The target is a YCII-related domain-containing protein.

Target sequence: MRVMVMVKATPSSEAGAMPDGQLLADMGRYNEELVKAGVMLAGEGLHPSSRGVRVRFSGSTRTVTDGPFTETHELVAGFWLWQVRSMEEAIEWVRRCPNPMPEDSEIEIRPVFEAEDFGPEFTPELREQEERLRQTLASRG

Starting nanobody, numbered sequentially along the chain: QVQLQESGGGLVQAGGSLRLSCAASGNFFSFFDIGWYRQAPGKEREFVAAIDFFGRTYYADSVKGRFTISRDNAKNTVYLQMNSLKPEDTAVYYCASTSGTYWGQGTQVTVSS

Folding the sequences together gives this model.
């Protein structure tokens, strides 16, 4: 199963603060273990929400709102995409993660939809189309 | 196995600029936390700059505002742009994983006064 692993924002990350060098070494070791285990698929850090934009959909209306946004612990500072055997495995990996922030922080784990999670509207033809697209994107990597 | 190779070193006058490159071969380079370290003759190796997996950047106080680290995941390459170079920046520069597991062979930077 694939999971999105979201590093939640903190006041420090929203202010653009960075962790120290010991955390950098510890995070490097952790990420190398994820790669060695075949868990790591993707990941990126994000800029503070002050550099972000929301587009609100309301009927035919599209409203643009610039950041910063106020619900800091609901914001994302970075993410991974992992391939794991179960949610329990994902939780165990996250328990081993050094705190990525210089203060108390939170990591959210959410399962990614797989083809079997869709109903009969996701026909064999649509599944084959999605697979060809995924293979095309992977070949550009 | 990740293999790292530095390039872009050389001789430059004080106040000049150089760009170092750290090219990686092997799997999953974009997922590693990469740093630059330097060693001057008769001195211990010191941290210069790093970029973590999330793209966050870190600098030694001695180089803040003069050096910039960046990453190009499509090329499996990390760069160190060195501006306003000083004679005290003269050293062998190493690219390495921040865990200390993988090291390049080093590239010489010499800043003449």
């Amino acid at each position: 199963m694939r999971v999105m692993v979201m590093v939640k924002a903190t006041p420090s990350s929203e202010a653009g603060a960075m962790p120290d060098g010991q955390l950098l070494a510890d995070m490097g070791r952790y990420n190398e273990e994820l790669v060695k285990a075949g868990v790591m698929l993707a990941g990126e850090g994000l800029h503070p929400s002050s550099r972000g934009v929301r587009v609100r959909f309301s009927g035919s209306t599209r409203t643009v709102t610039d950041g910063p946004f106020t619900e800091t612990h609901e914001l994302v500072a970075g993410f991974w995409l992992w391939q794991v055997r179960s949610m329990e495995e994902a939780i165990e990996w996250v328990r081993r993660c050094p705190n990525p922030m210089p203060e108390d922080s939170e990591i959210e784990i959410r399962p990614v939809f797989e083809a079997e999670d869709f109903g009969p509207e996701f026909t064999p033809e649509l599944r084959e189309q999605e697979e060809r697209l995924r293979q095309t994107l992977a070949s550009r990597g | 196995q990740v293999q790292l190779q530095e390039s872009g070193g050389g001789l430059v006058q004080a106040g000049g600029s150089l760009r170092l490159s750290c090219a990686a071969s092997g799997n999953f380079f974009s997922f590693f936390d990469i740093g630059w370290y330097r060693q001057a003759p008769g001195k211990e190796r010191e941290f210069v700059a790093a970029i973590d997996f999330f793209g966050r950047t870190y600098y030694a106080d001695s180089v803040k505002g003069r050096f910039t680290i960046s990453r190009d995941n499509a090329k499996n390459t990390v760069y160190l742009q060195m501006n306003s170079l000083k004679p005290e920046d003269t050293a062998v520069y190493y690219c390495a994983s921040t865990s200390g597991t993988y090291w390049g062979q080093g590239t010489q930077v010499t800043v003449s006064s």

All structures and binding effects here were computed with a model, and none was measured.

Candidate 1 made the CDR2 edit p.Phe53Trp, and predicted binding was weaker. Neither the starting nanobody nor this variant could be placed reliably on the target, so there were no contacts to explain the cost of the larger ring. The starting sequence remained the working design.

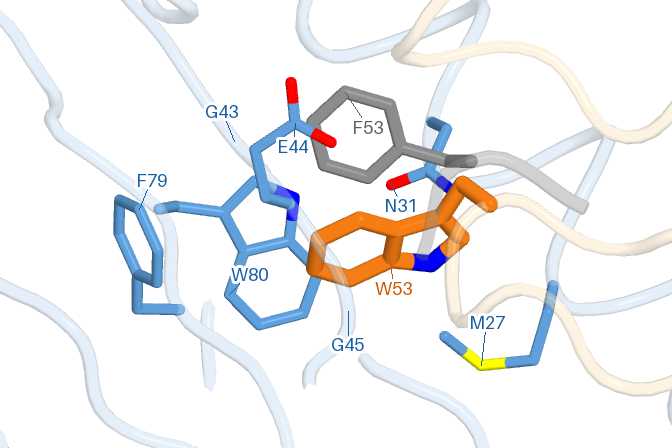
The edit p.Phe53Trp near target Asn31, Gly43 and Trp80, with the old side chain gray, the new one orange and target residues blue. Only one of the repeated predictions is pictured each time, with dashes for its possible hydrogen bonds; some don't hold up in repeat predictions, and the text doesn't count them.

Candidate 2 combined p.Phe53Leu, p.Arg56Trp and p.Thr57Val in CDR2, and was predicted to boost binding. A credible pose appeared: Leu53 lay against target Asn31 and Gly43, Trp56 covered target Met18 and Pro19, and Val57 grazed Met18. A broad indole suits a methionine and proline surface, although no single edit could take the credit. This became the working design.

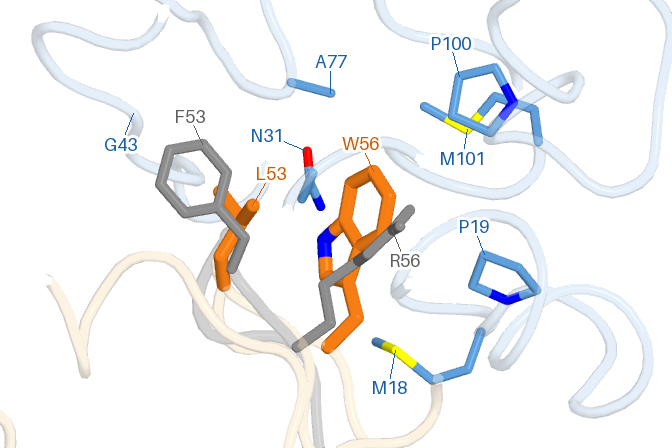
The edits p.Phe53Leu and p.Arg56Trp with target Met18, Pro19, Asn31 and Gly43.

With p.Val57Tyr, candidate 3 scored below the working design. The valine had made only glancing contact with target Met18, and with tyrosine the pose became uncertain. So light a contact did little to explain the loss. Val57 stayed.

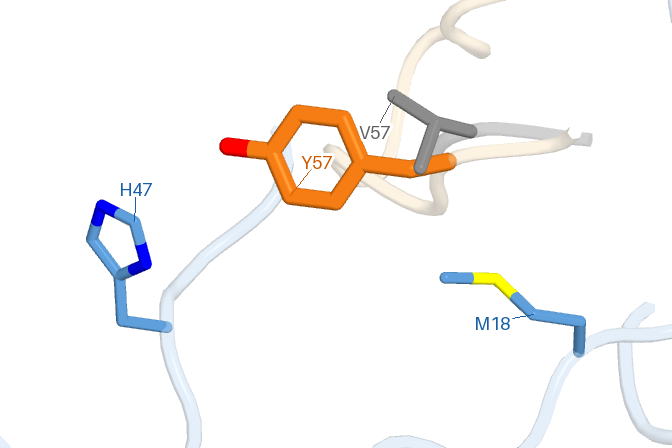
The edit p.Val57Tyr beside target Met18 and His47.

Candidate 4 carried p.Leu53Phe, p.Trp56Arg and p.Tyr58Asp, and predicted binding was greatly reduced. Two edits restored starting residues, while the third removed a CDR2 ring that had rested on target Pro19, Asp20 and Leu24. No dependable pose remained. Putting charges in place of two aromatics probably stripped cover from the nonpolar patch around target Pro19, and Asp58 may also have been repelled by target Asp20.

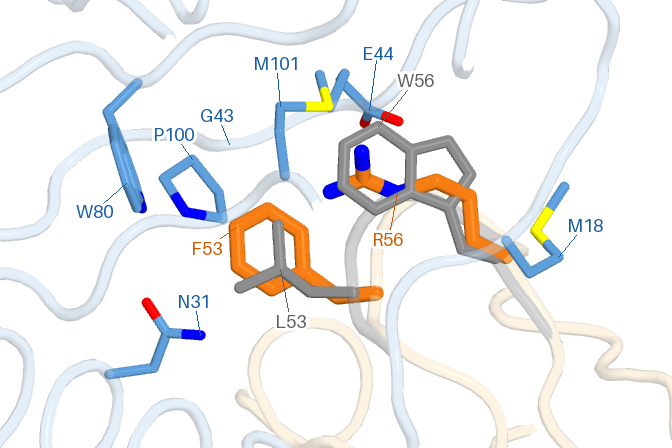
The edits p.Trp56Arg and p.Leu53Phe laid onto the earlier pose, with target Met18, Asn31 and Trp80.

Predicted binding was much weaker for candidate 5, which carried p.Tyr58Ser alone. Serine could not fill the space the tyrosine had occupied against target Pro19, Asp20 and Leu24, and the model no longer settled on a pose. In this background the ring's packing appeared to matter, and Tyr58 was retained.

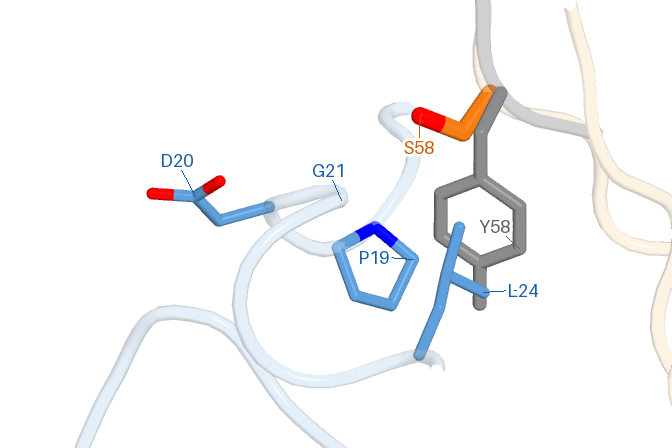
The edit p.Tyr58Ser laid onto the earlier pose, with target Pro19, Asp20, Gly21 and Leu24.

Candidate 6 introduced p.Thr98Ile in CDR3, which was predicted to diminish binding sharply. Thr98 had touched target Leu24 and hydrogen-bonded to its backbone, whereas the variant had no reliable placement. Isoleucine keeps threonine's branched shape but is larger and lacks the hydroxyl, so the missing bond or the added bulk was the likely cause. The edit was dropped.

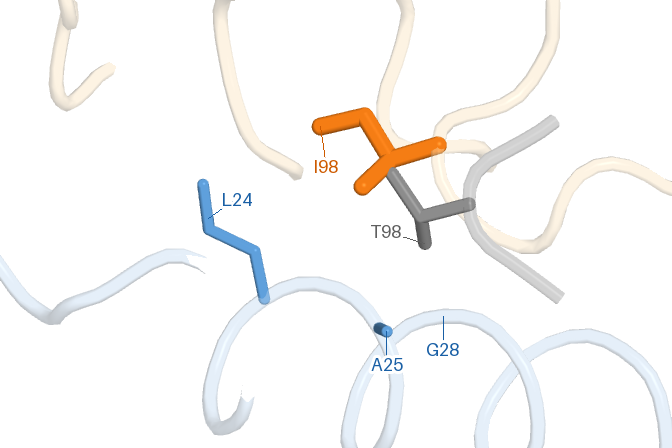
The edit p.Thr98Ile next to target Leu24, Ala25 and Gly28.

Candidate 7 paired p.Leu53Gln with p.Ser99Leu and scored far below the working design. In CDR3, Ser99 had sat against target Arg29 and formed a hydrogen bond with target Glu32, which a leucine side chain cannot do. Glutamine also changed the residue facing target Asn31 and Gly43, so either edit could have been why the pose was lost.

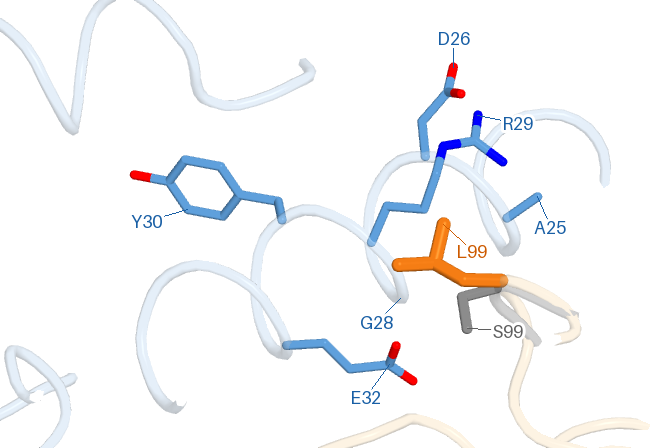
The edit p.Ser99Leu laid onto the earlier pose, with target Gly28, Arg29 and Glu32.

For candidate 8, with p.Leu53Tyr, p.Phe54Ser and p.Ser99Lys, predicted binding was far weaker and the pose unresolved. Phe54 in CDR2 had lain across target Glu44, Gly45 and Trp80. Glycine leaves a strand's backbone exposed to a flat ring, and serine would cover little of it. Lys99 might have paired with target Glu32, but would also have been near target Arg29. The three effects could not be separated.

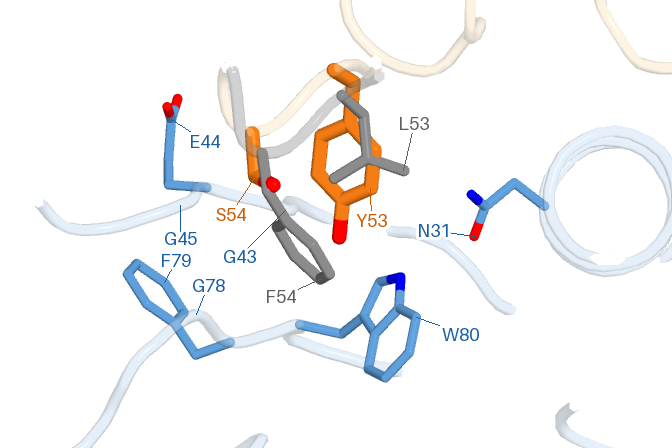
The edits p.Phe54Ser and p.Leu53Tyr laid onto the earlier pose, with target Asn31, Glu44, Gly45 and Trp80.

Candidate 9 brought together p.Phe31Met, p.Leu53Ile and p.Tyr102Thr, and predicted binding was reduced. The nanobody's Phe31, in CDR1, had filled a hydrophobic patch of target Val35, Met40, Leu41 and Ala42, while Tyr102 in CDR3 only brushed target Glu32. The variant gave no trustworthy pose. Flexible methionine may have fitted the patch less well than a rigid ring, though the altered branching at position 53 could also have contributed.

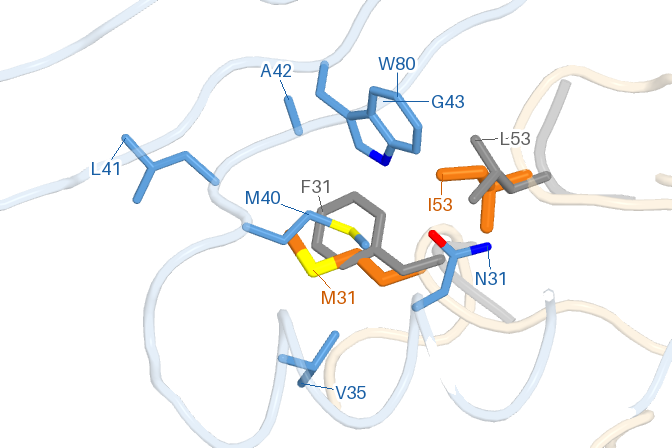
The edits p.Leu53Ile and p.Phe31Met with target Asn31, Val35, Met40, Leu41 and Ala42.

The edits in candidate 10, p.Phe32Met, p.Thr101Leu and p.Tyr102Met, were together predicted to diminish binding greatly. All three positions had faced target Glu32: Phe32 in CDR1 pressed on it and on target Val35, Thr101 in CDR3 hydrogen-bonded to it, and Tyr102 skimmed it. Surrounding a carboxylate with nonpolar groups while removing a donor is usually costly, which may be why no clear pose survived.

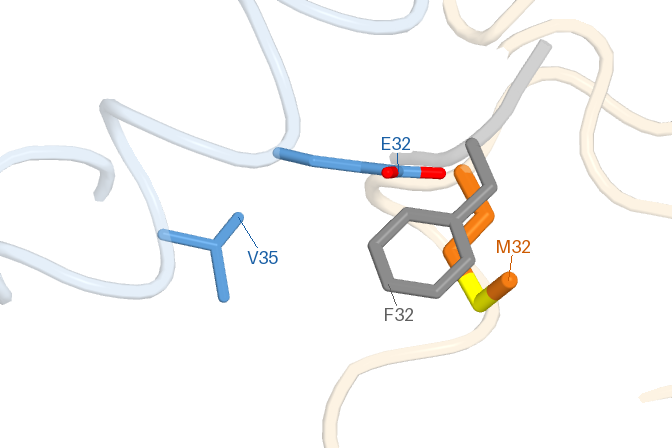
The edit p.Phe32Met beside target Glu32 and Val35.

Candidate 11, containing p.Trp56Ile, p.Ser99Asp and p.Tyr102Arg, scored well below the working design and could not be placed with confidence. Isoleucine offered much less surface than Trp56 had spread over target Met18 and Pro19. Asp99 replaced a donor to target Glu32 with a like charge. Both were plausible liabilities, and any attraction between Arg102 and that glutamate was not enough.

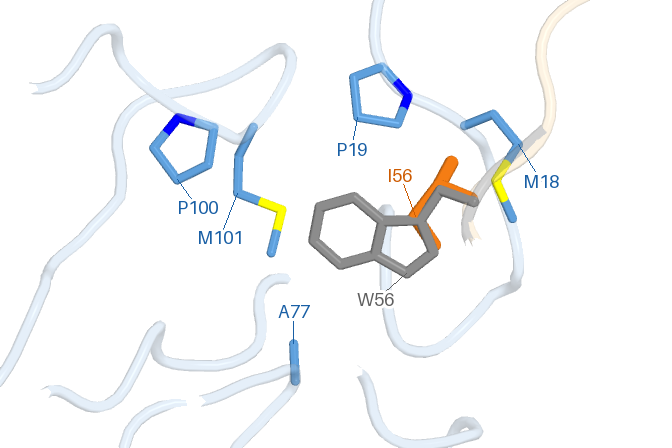
The edit p.Trp56Ile laid onto the earlier pose, with target Met18, Pro19 and Ala77.

In candidate 12, p.Thr101Glu and p.Tyr102Trp left predicted binding weaker, with no settled pose. Thr101's hydrogen bond to target Glu32 gave way to a probable repulsion between two acids. That seemed a likelier cause than enlarging the marginal Tyr102, although neither edit was tested alone.

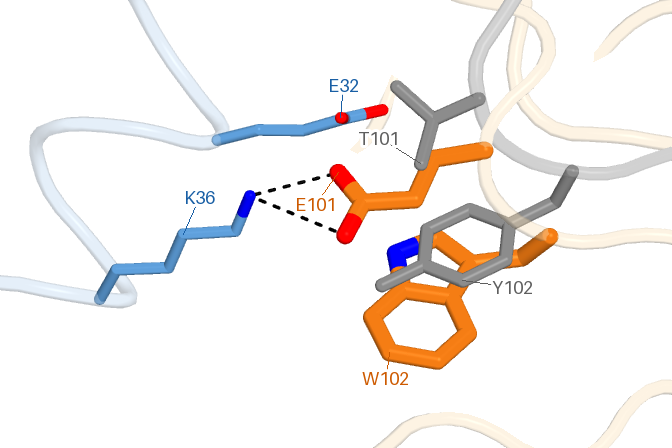
The edits p.Thr101Glu and p.Tyr102Trp near target Glu32 and Lys36.

Candidate 13 made p.Ile34Met, p.Leu53Phe and p.Val57Thr, and predicted binding was reduced. Ile34 in CDR1 had no consistent contact with the target, and Val57 hardly reached target Met18. Phenylalanine may have crowded the spot Leu53 held by target Asn31 and Gly43, but without a reliable pose, an effect of Met34 on the loop's support was also possible. Candidate 2 remained the working design.

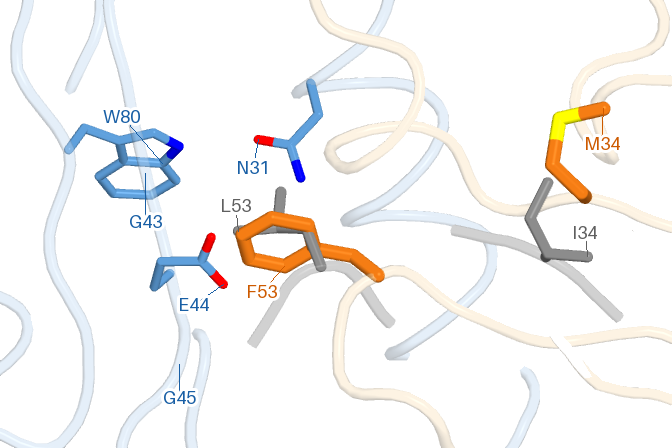
The edits p.Leu53Phe and p.Ile34Met, with target Asn31, Gly43 and Trp80.

Candidate 14 joined p.Phe32Trp to p.Leu53His and scored below the working design. Both edits altered existing contacts, those of Phe32 with target Glu32 and Val35 and those of Leu53 with target Asn31 and Gly43. The resulting pose was too uncertain to show which ring fitted poorly.

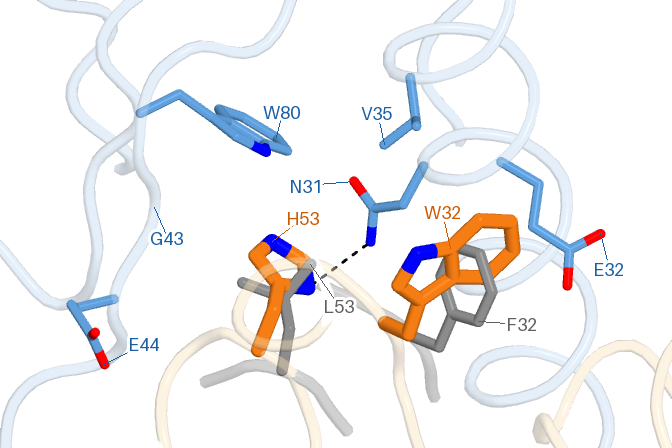
The edits p.Leu53His and p.Phe32Trp with target Asn31, Glu32, Val35 and Trp80.

With p.Leu53His alone, candidate 15 had stronger predicted binding. His53 kept the contact with target Asn31 and, in place of Gly43, reached target Trp80 and hydrogen-bonded to it. A compact ring with polar nitrogens apparently suited this partly polar site. Elsewhere, the backbone of nanobody Phe31 gained a hydrogen bond to target Asn31 and Trp56 reached target Gly45, while nanobody Asp33 lost its packing and hydrogen bond with target Gly28.

This became the working design. It also pointed to Trp32 as the liability in candidate 14, perhaps because it was too bulky against the target helix.

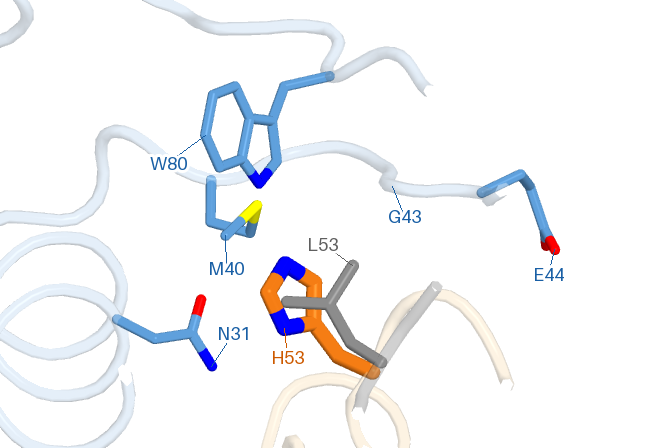
The edit p.Leu53His with target Asn31, Gly43 and Trp80.

Candidate 16 combined p.Val57Tyr and p.Tyr58Ser, and predicted binding was greatly improved. Tyr57 made real contact with target Met18, which valine had only grazed. Ser58 traded the old ring's packing on target Pro19 and Leu24 for hydrogen bonds to the backbone of target Pro19 and Gly21, plus contact with Asp20. Nearby, nanobody Asp52 met target Leu24, framework Phe47 shifted from Leu24 to Gly21, and Asp33 regained target Gly28. Trp56 lost its contact with target Gly45, and Thr98 its packing on Leu24.

Each edit had lowered predicted binding when tried alone alongside Leu53. The small serine may have let the target loop approach while Tyr57 supplied replacement packing, or His53 may have changed the setting for both. The pair was carried into the working design.

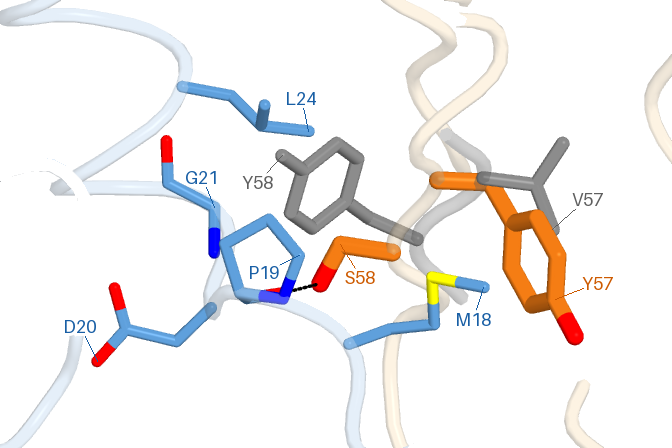
The edits p.Tyr58Ser and p.Val57Tyr along target Met18, Pro19, Asp20 and Gly21.

Candidate 17, with p.Asp52Trp and p.Thr101Tyr, was predicted to diminish binding severely. Asp52 in CDR2 had been tucked against target Leu24, and Thr101 had bonded to target Glu32. Tryptophan might suit a leucine chemically, but both replacements were much larger, and the loss of a clear pose suggested crowding at one or both sites. Neither was kept.

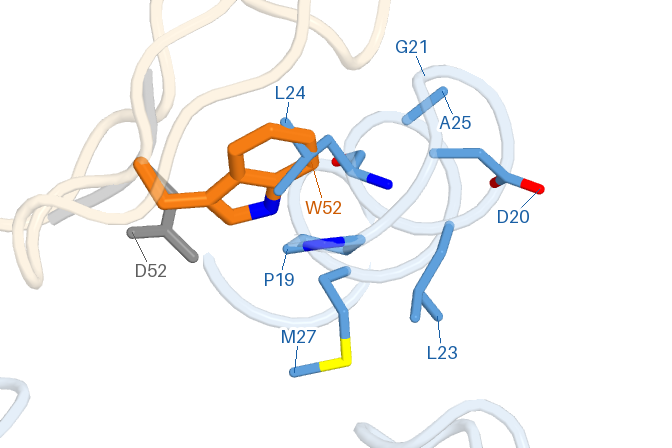
The edit p.Asp52Trp laid onto the earlier pose, with target Pro19, Gly21 and Leu24.

Candidate 18 carried p.Ser58Leu and p.Ser99Glu, and it scored far below the working design, with no dependable pose. Leucine could not reproduce Ser58's hydrogen bonds to the backbone of target Pro19 and Gly21. Glu99 put an acid where serine had bonded to target Glu32, and neighboring target Arg29 apparently did not compensate. Either change could have accounted for the drop.

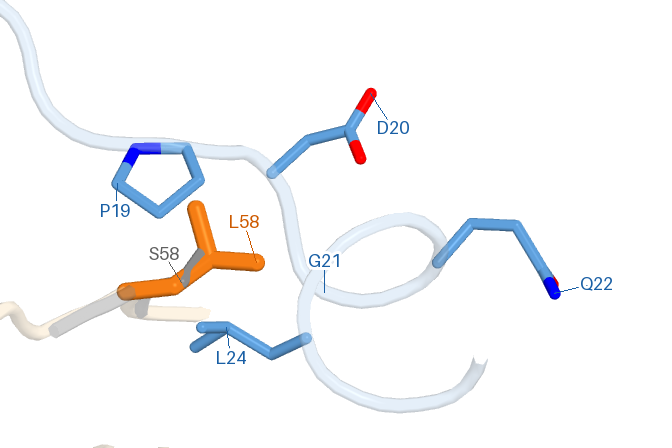
The edit p.Ser58Leu laid onto the earlier pose, with target Pro19, Asp20 and Gly21.

The best design overall was candidate 16, which differed from the start by p.Phe53His, p.Arg56Trp, p.Thr57Tyr and p.Tyr58Ser. Its predicted binding was far stronger than the starting nanobody's, though the modelled interface was only moderately confident.

Final sequence: QVQLQESGGGLVQAGGSLRLSCAASGNFFSFFDIGWYRQAPGKEREFVAAIDHFGWYSYADSVKGRFTISRDNAKNTVYLQMNSLKPEDTAVYYCASTSGTYWGQGTQVTVSS

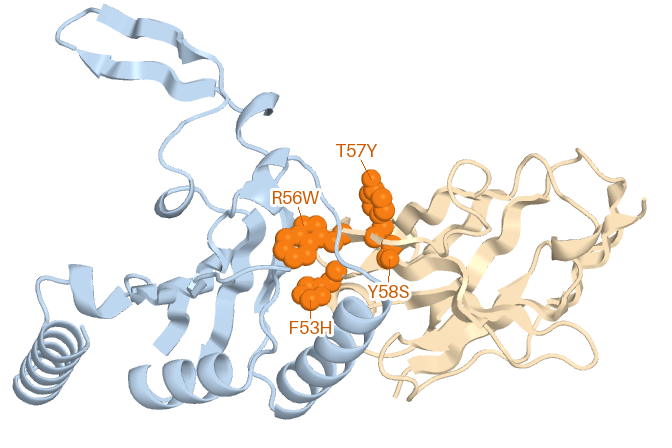
The final complex, with the target pale blue, the nanobody pale orange and side chains that differ from the start shown as orange spheres.

For this target, the predictions favored aromatic cover on its nonpolar surfaces. Nanobody Phe28, Phe31 and Phe32 gathered around target Val35, with Phe31 extending to Met40, Leu41 and Ala42. Phe54 lay on the target's strands around Gly45 and Trp80, with a backbone hydrogen bond to Gly45, while Trp56 and Tyr57 covered target Met18.

Between those rings, the predictions favored compact polar side chains: His53 bonding to target Trp80, Ser58 to the target loop backbone when accompanied by Tyr57 and His53, Thr98 to the backbone of target Leu24, and Ser97, Ser99 and Thr101 to target Glu32. They disfavored tryptophan at nanobody positions 32 and 53 and isoleucine at 98. Less certainly, since those edits came in groups, they argued against shrinking the rings at 31, 54 and 56, adding bulk at 52, or replacing the hydroxyls around target Glu32 with charged, nonpolar or bulky side chains.